# Reshaping a minibinder against a coiled-coil protein

The target is a coiled coil domain-containing protein from Anaerolineae. Its site is a largely helical surface, which a 92-residue minibinder meets with a four-stranded sheet.

Target sequence: MTEKEQYQSTVKAHLADWQAQIGQLKARLDKPTTTANTDYEQHFKELTRSLEEIQRKLQQLQRASEIGWEGLKLELDKALIAWRSNFEQIQAEILKTDEPV

Starting binder: SELRKSLKKRVFFNKKNGTAALGISLGSSIWFMSVIRDSKKSVKYRVSKEGLKNSSTSKEEIKEILKVMLEILKEEFPEAKEDAVEQLKEEQ

All structures and binding outcomes here come from computed models, with nothing measured. Each mutant is built on the best design so far and compared with it. Changed residues always belong to the binder.

## The sheet and its loops

The thing to know about Gly23 to Met with Ser28 to Gly is that it greatly strengthens the predicted interaction. On strand 2, Gly23 only grazes target Ile81, whereas methionine rests against target Asp77 and Ile81, probably filling a gap. Loop position 28 brushes target Thr10 either way. Binder Arg10 loses its salt bridge to target Asp77, yet both changes carry forward.

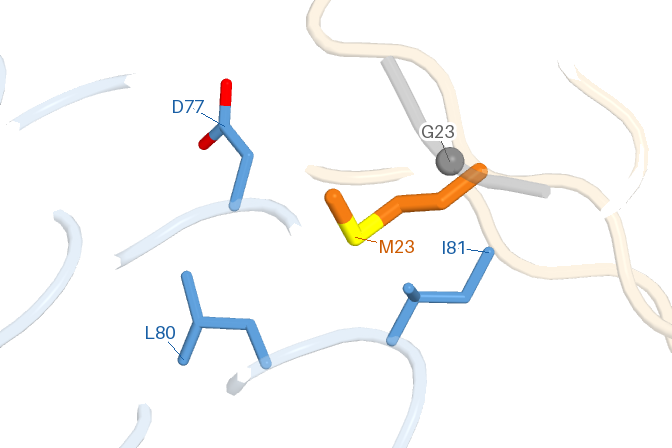
Gly23 to Met near target Asp77, Leu80 and Ile81, with the old residue gray, the new orange and the target's blue. Dashes in these pictures mark polar contacts in a single prediction; the description keeps to bonds found in a majority of the models.

The mutant with Gly28 to Leu and Arg46 to Lys is predicted to perform far worse than the best design so far. Arg46, on strand 4, normally hydrogen-bonds to target Gln91, but the mutant cannot be placed reliably, so the cause is unclear.

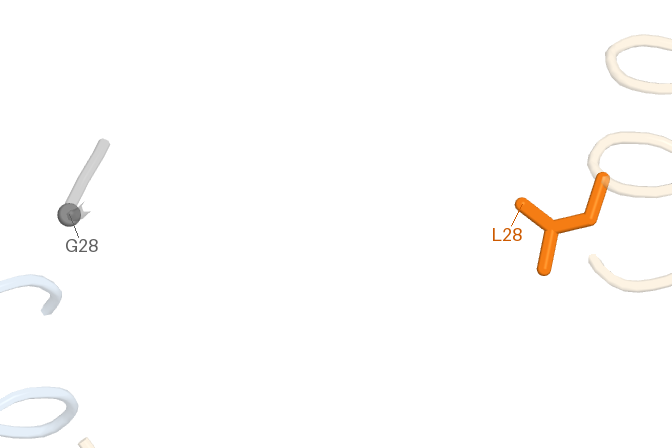
Gly28 to Leu, laid onto the earlier design's pose.

Phe13 to Ile, Leu26 to Tyr and Val43 to Asp together outperform the best design so far in the model, and are kept. None of the old residues holds a steady contact, and of the new ones only Ile13 grazes the target, at Ile81. Binder Phe12 moves toward target Leu74 and Asp77, so the benefit may be indirect.

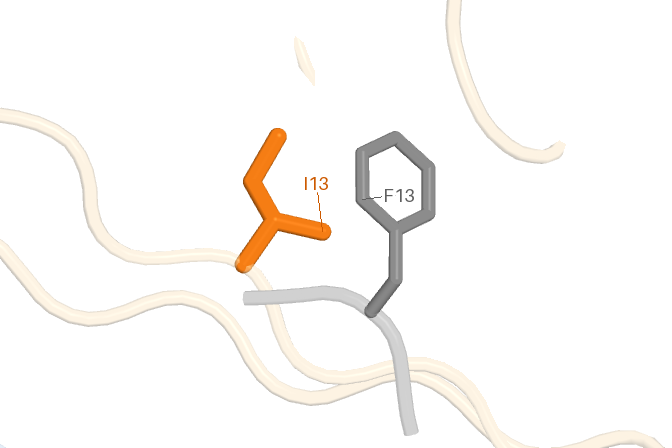
Phe13 to Ile, with the old binder laid onto the new pose.

Phe32 to Leu with Arg46 to Phe shifts predicted binding sharply for the worse, leaving no dependable pose. On strand 3, Phe32 nestles among target His14, Trp18, Leu80 and Arg84, while Arg46 pairs with target Glu88 and Gln91. Leucine lacks the broad ring and phenylalanine lacks the charge, so either change could matter.

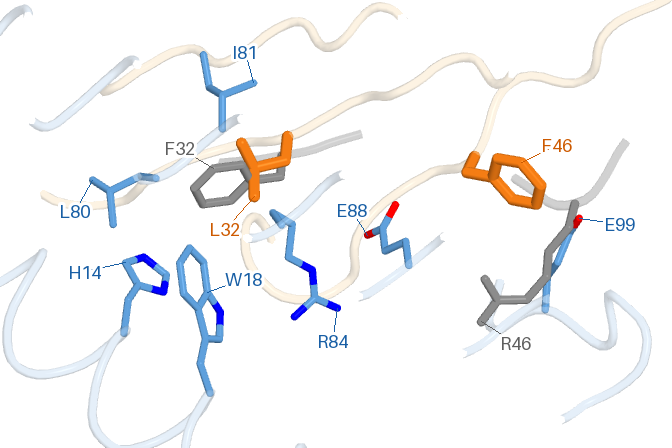
Phe32 to Leu and Arg46 to Phe, with target His14, Trp18, Arg84 and Glu88.

Ser29 to Thr with Gly51 to Ile greatly weakens the modelled interaction. Position 29 gives up a faint contact with target Thr10, and position 51 still skims target His14. Binder Ile30 and Phe32 both lose hold of that histidine, suggesting that the added bulk disturbs its neighbors.

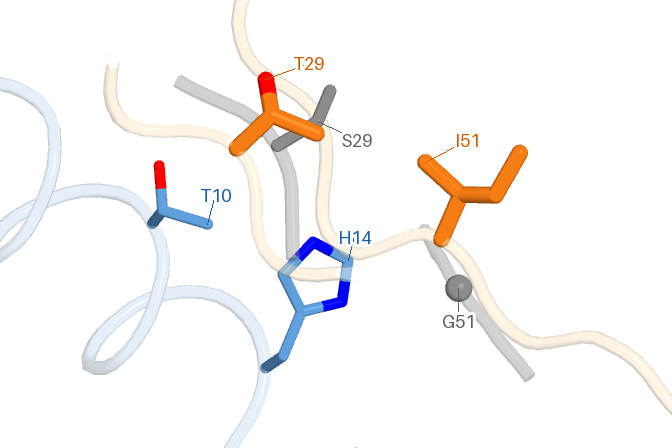
Gly51 to Ile and Ser29 to Thr, with target Thr10 and His14.

## Along the helix bearing target Ile81 and Glu88

With Phe12 to Lys and Ala21 to Val, the binder is expected to perform better, and both changes stay. The pose shifts, and position 12 on strand 1 trades target Leu74, Asp77 and Lys78 for Ile81, Ala82 and Ser85. Valine keeps alanine's contacts with target Ile81 and Ser85 and adds Arg84 and Glu88. Lysine's long carbon stem and valine's extra methyl groups plausibly improve the fit.

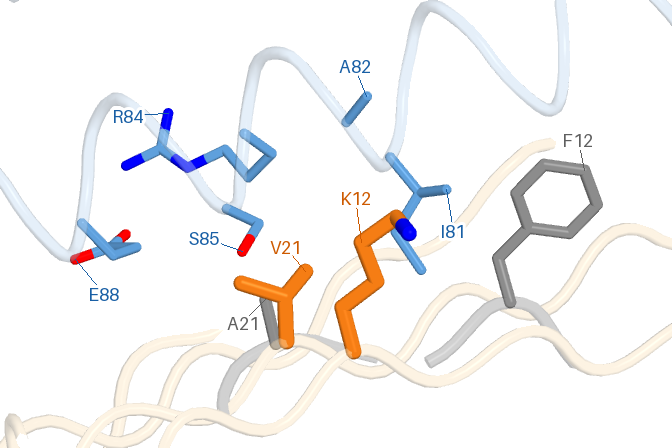
Phe12 to Lys and Ala21 to Val near target Ile81, Ala82 and Ser85, with the old binder laid onto the new pose.

Leu22 to Val with Ile36 to Thr outranks the best design so far in the prediction and replaces it. Position 22 has no lasting contact in either form. On strand 3, Ile36 lies against target Gln91, Ala92 and Leu95, while threonine keeps Ala92 and hydrogen-bonds to target Glu88, a bond that binder Ser34 gives up. A small hydroxyl side chain may suit this acidic neighbor.

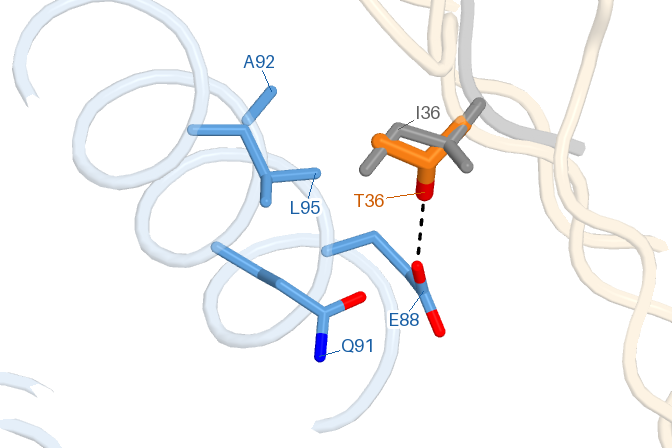
Ile36 to Thr among target Glu88, Gln91, Ala92 and Leu95.

Introducing Phe32 to Tyr and Glu50 to Asp lowers predicted binding steeply. Tyrosine retains most of the ring's partners but loses target Leu80. The shorter aspartate on strand 4 still bonds to target Trp18 and Arg84, but loses Gln21 and sits near the target's negatively charged Asp17. Poorer packing and repulsion may both contribute.

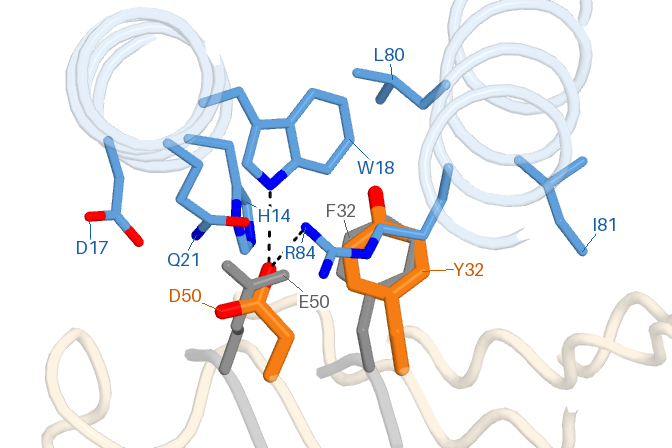
Phe32 to Tyr and Glu50 to Asp, with target Asp17, Trp18, Gln21, Leu80 and Arg84.

The combination of Val21 to Ile, Phe32 to Tyr and Ser48 to Pro greatly weakens the computed interaction. No trustworthy pose emerges to explain it. Two packed side chains grow, and proline removes a backbone hydrogen-bond donor from strand 4, which could distort the sheet.

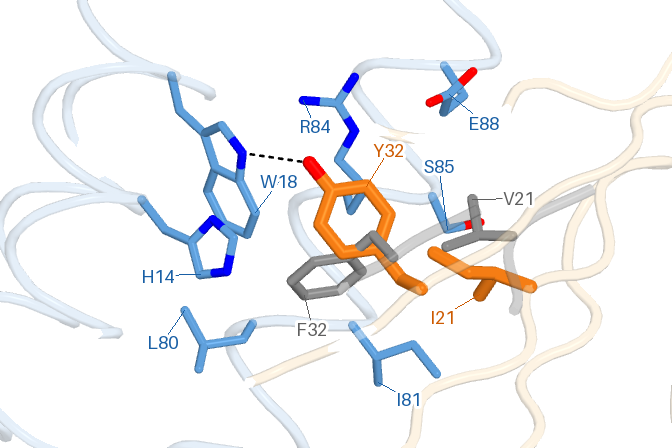
Phe32 to Tyr and Val21 to Ile, with target Trp18, Ile81, Arg84 and Ser85.

The mutant carrying Asn14 to Asp, Asp38 to Met and Lys40 to Ser performs worse in the model. Position 14 keeps its hydrogen bond to target Gln89 but no longer packs there, and loop positions 38 and 40 touch lightly at most, before or after. Lost bonds from binder Asn17 and Thr36 to target Lys96 and Glu88 may explain the decline.

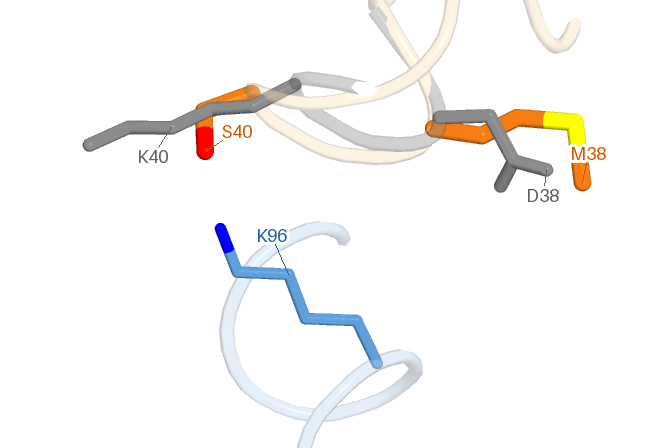
Asp38 to Met and Lys40 to Ser near target Lys96, with the old binder laid onto the new pose.

## Strands 2 and 3

Met23 to Lys with Glu91 to Gln falls far short of the best design so far in predicted binding. Binder position 91, on a helix, has no steady contact. Lys23 gains a salt bridge to target Asp77 but loses methionine's contact with target Leu80, and the pose shifts. Nonpolar packing seems worth more here than a charge pair.

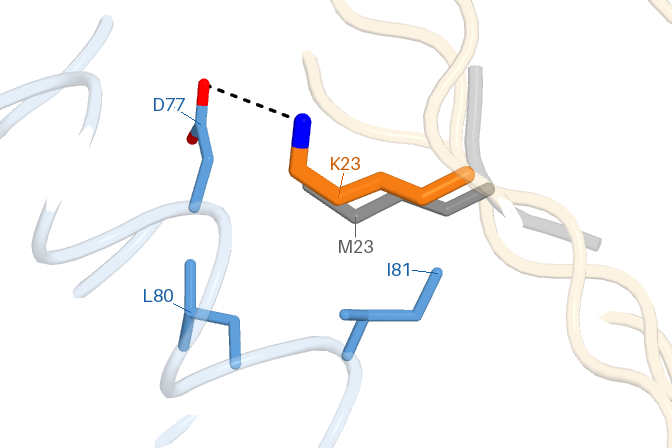
Met23 to Lys beside target Asp77, Leu80 and Ile81.

Met23 to Gly with Gly28 to Ser, restoring two starting residues, shifts modelled binding strongly downward. Ser28 adds contacts with target Glu3, Gln6 and Tyr7, but position 23 is left only grazing target Ile81. The loop's gains apparently cannot replace methionine's packing.

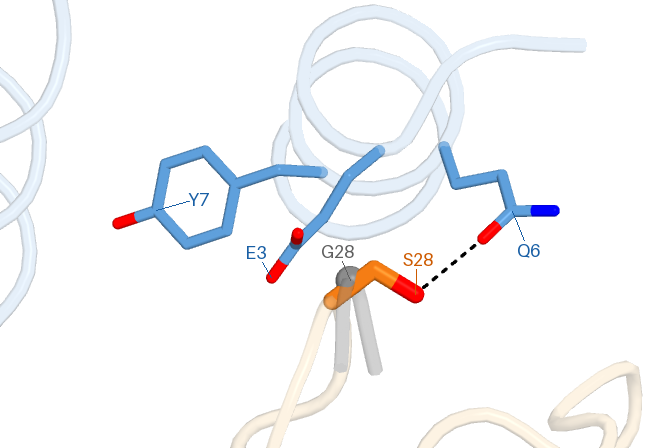
Gly28 to Ser beside target Glu3, Gln6 and Tyr7.

Val21 to Gln with Gly51 to Leu makes the predicted interaction much weaker. Glutamine hydrogen-bonds to target Ser85 but gives up valine's packing against target Ile81 and Arg84, and position 51 drifts off target His14. A polar bond again looks a poor exchange for packing, although losing the loop glycine may also hurt.

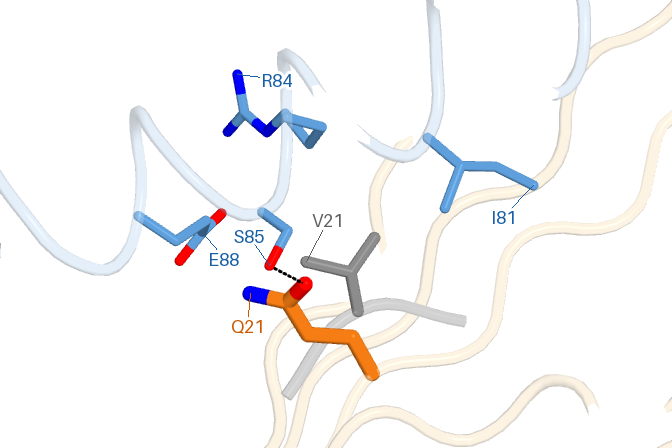
Val21 to Gln among target Ile81, Arg84, Ser85 and Glu88.

With Phe32 to His and Arg46 to Lys, the binder is predicted to perform far worse. The model settles on no reliable arrangement, so contacts offer no explanation. Histidine's smaller, more polar ring may fit poorly beside target Trp18 and Leu80.

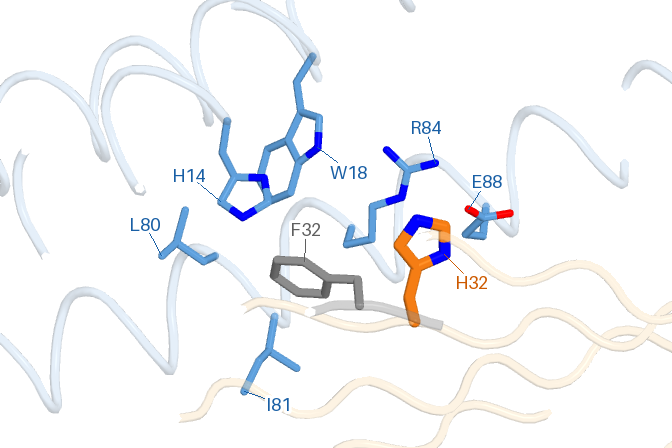
Phe32 to His, with target His14, Trp18, Leu80 and Arg84.

The set Asn17 to Met, Phe32 to Arg and Asn54 to Ser underperforms by a wide computed margin. The pose moves, and position 32 loses target His14, Trp18 and Leu80 while bringing a positive charge beside target Arg84, a likely source of repulsion. Loop positions 17 and 54 also lose their target partners, Lys96 and Ala13.

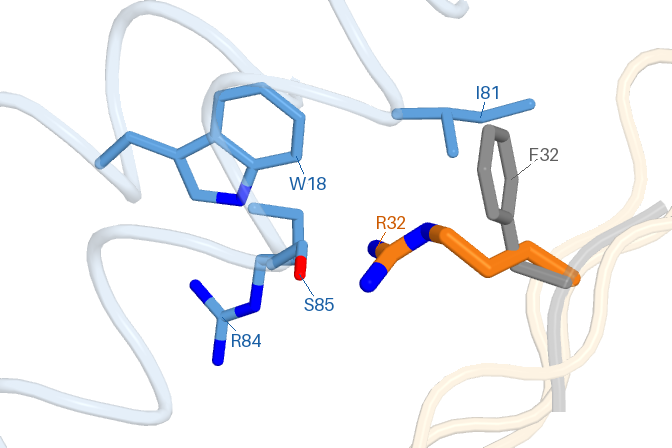
Phe32 to Arg near target Trp18, Ile81 and Arg84, with the old binder laid onto the new pose.

## The outer strands and nearby loops

Arg10 to Gln, Val11 to Ala and Ser48 to Ala shift predicted binding unfavorably. Both strand 1 positions lose touch with target Ile81, and position 48 remains marginal. The pose changes and binder Lys12 leaves its patch, so the original residues may help seat this strand.

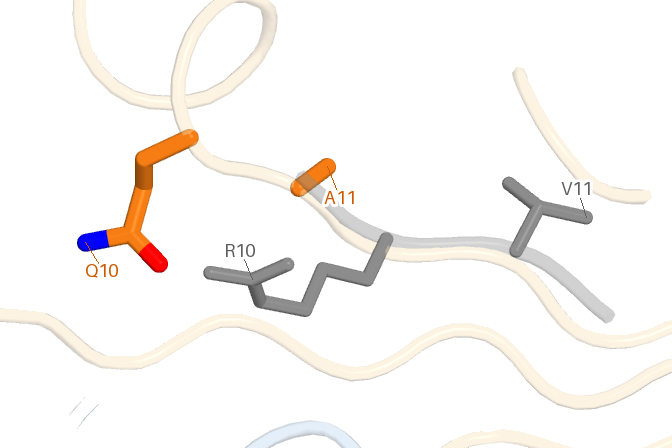
Arg10 to Gln and Val11 to Ala, with the old binder laid onto the new pose.

Arg37 to Ala with Asp38 to Thr greatly weakens the expected interaction. These positions, at the end of strand 3, merely swap a glancing contact with target Leu95 for one with Lys96, which does not explain so large a drop. Elsewhere, binder Arg10 and Thr19 lose packing.

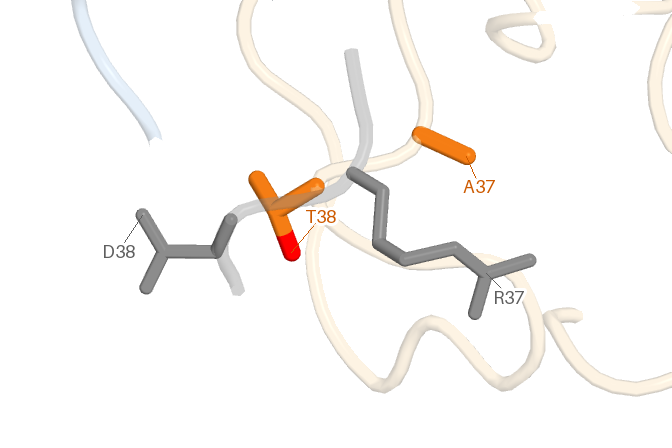
Asp38 to Thr and Arg37 to Ala, with the old binder laid onto the new pose.

The mutant with Asn17 to Gln and Arg46 to Lys is predicted to perform on a par with the best design so far, and is not adopted. Position 17 trades a hydrogen bond to target Lys96 for packing against Gln89, and Lys46 loses arginine's links to target Glu88 and Gln91. Those links appear dispensable, hinting that the earlier mutants containing Lys46 suffer mainly from their other changes.

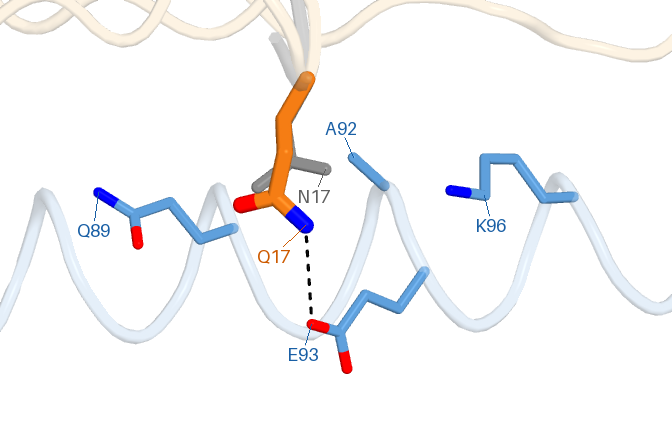
Asn17 to Gln near target Gln89, Ala92, Glu93 and Lys96.

Lys12 to Glu, Phe32 to Val and Asp38 to Phe together rank far below the best design so far in the model. In a shifted pose, Glu12 loses lysine's close packing and Val32 only skims target Trp18 and Arg84. Phe38 finds target Glu99 and Pro100, apparently too little compensation.

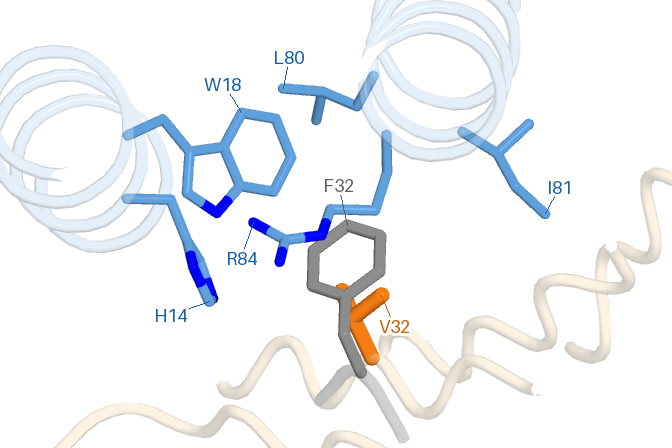
Phe32 to Val, with target His14, Trp18, Leu80 and Arg84.

## The whole interface

The best design overall combines Phe12 to Lys, Phe13 to Ile, Ala21 to Val, Leu22 to Val, Gly23 to Met, Leu26 to Tyr, Ser28 to Gly, Ile36 to Thr and Val43 to Asp. Its interface is confidently modelled, and its predicted binding is far better than the starting binder's.

Final binder: SELRKSLKKRVKINKKNGTAVVMISYGGSIWFMSVTRDSKKSDKYRVSKEGLKNSSTSKEEIKEILKVMLEILKEEFPEAKEDAVEQLKEEQ

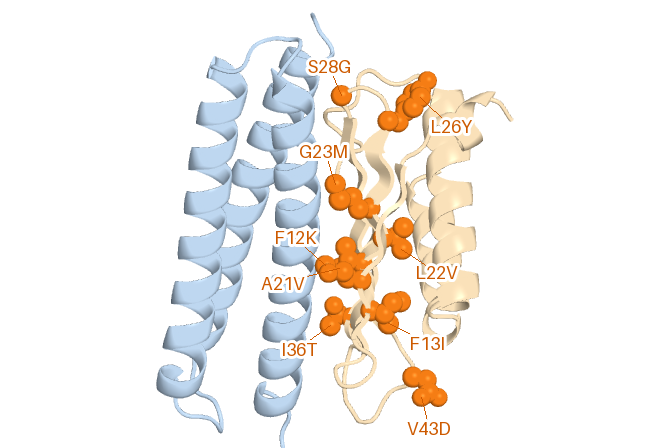
The final complex, with the target pale blue, the binder pale orange and side chains that differ from the start as orange spheres.

The predictions favor a sheet that covers target Ile81 and its neighbors with hydrocarbon: a flexible methionine at binder position 23, a compact valine at 21, and the long side chains of Arg10 and Lys12. They also favor phenylalanine at 32, against target His14, Trp18, Leu80 and Arg84. Every mutant replacing it fares far worse, although no change, here or elsewhere, is tested alone.

Around this center, the models prefer a small hydrogen-bond donor at 36 for target Glu88, a glutamate at 50 that reaches target Trp18, Gln21 and Arg84, and glycines at loop positions 28 and 51. They argue against bulk at those glycines, against replacing binder Arg37 and Asp38 together, against placing like charges near target Asp17 or Arg84, and against trading central packing for a new salt bridge or hydrogen bond.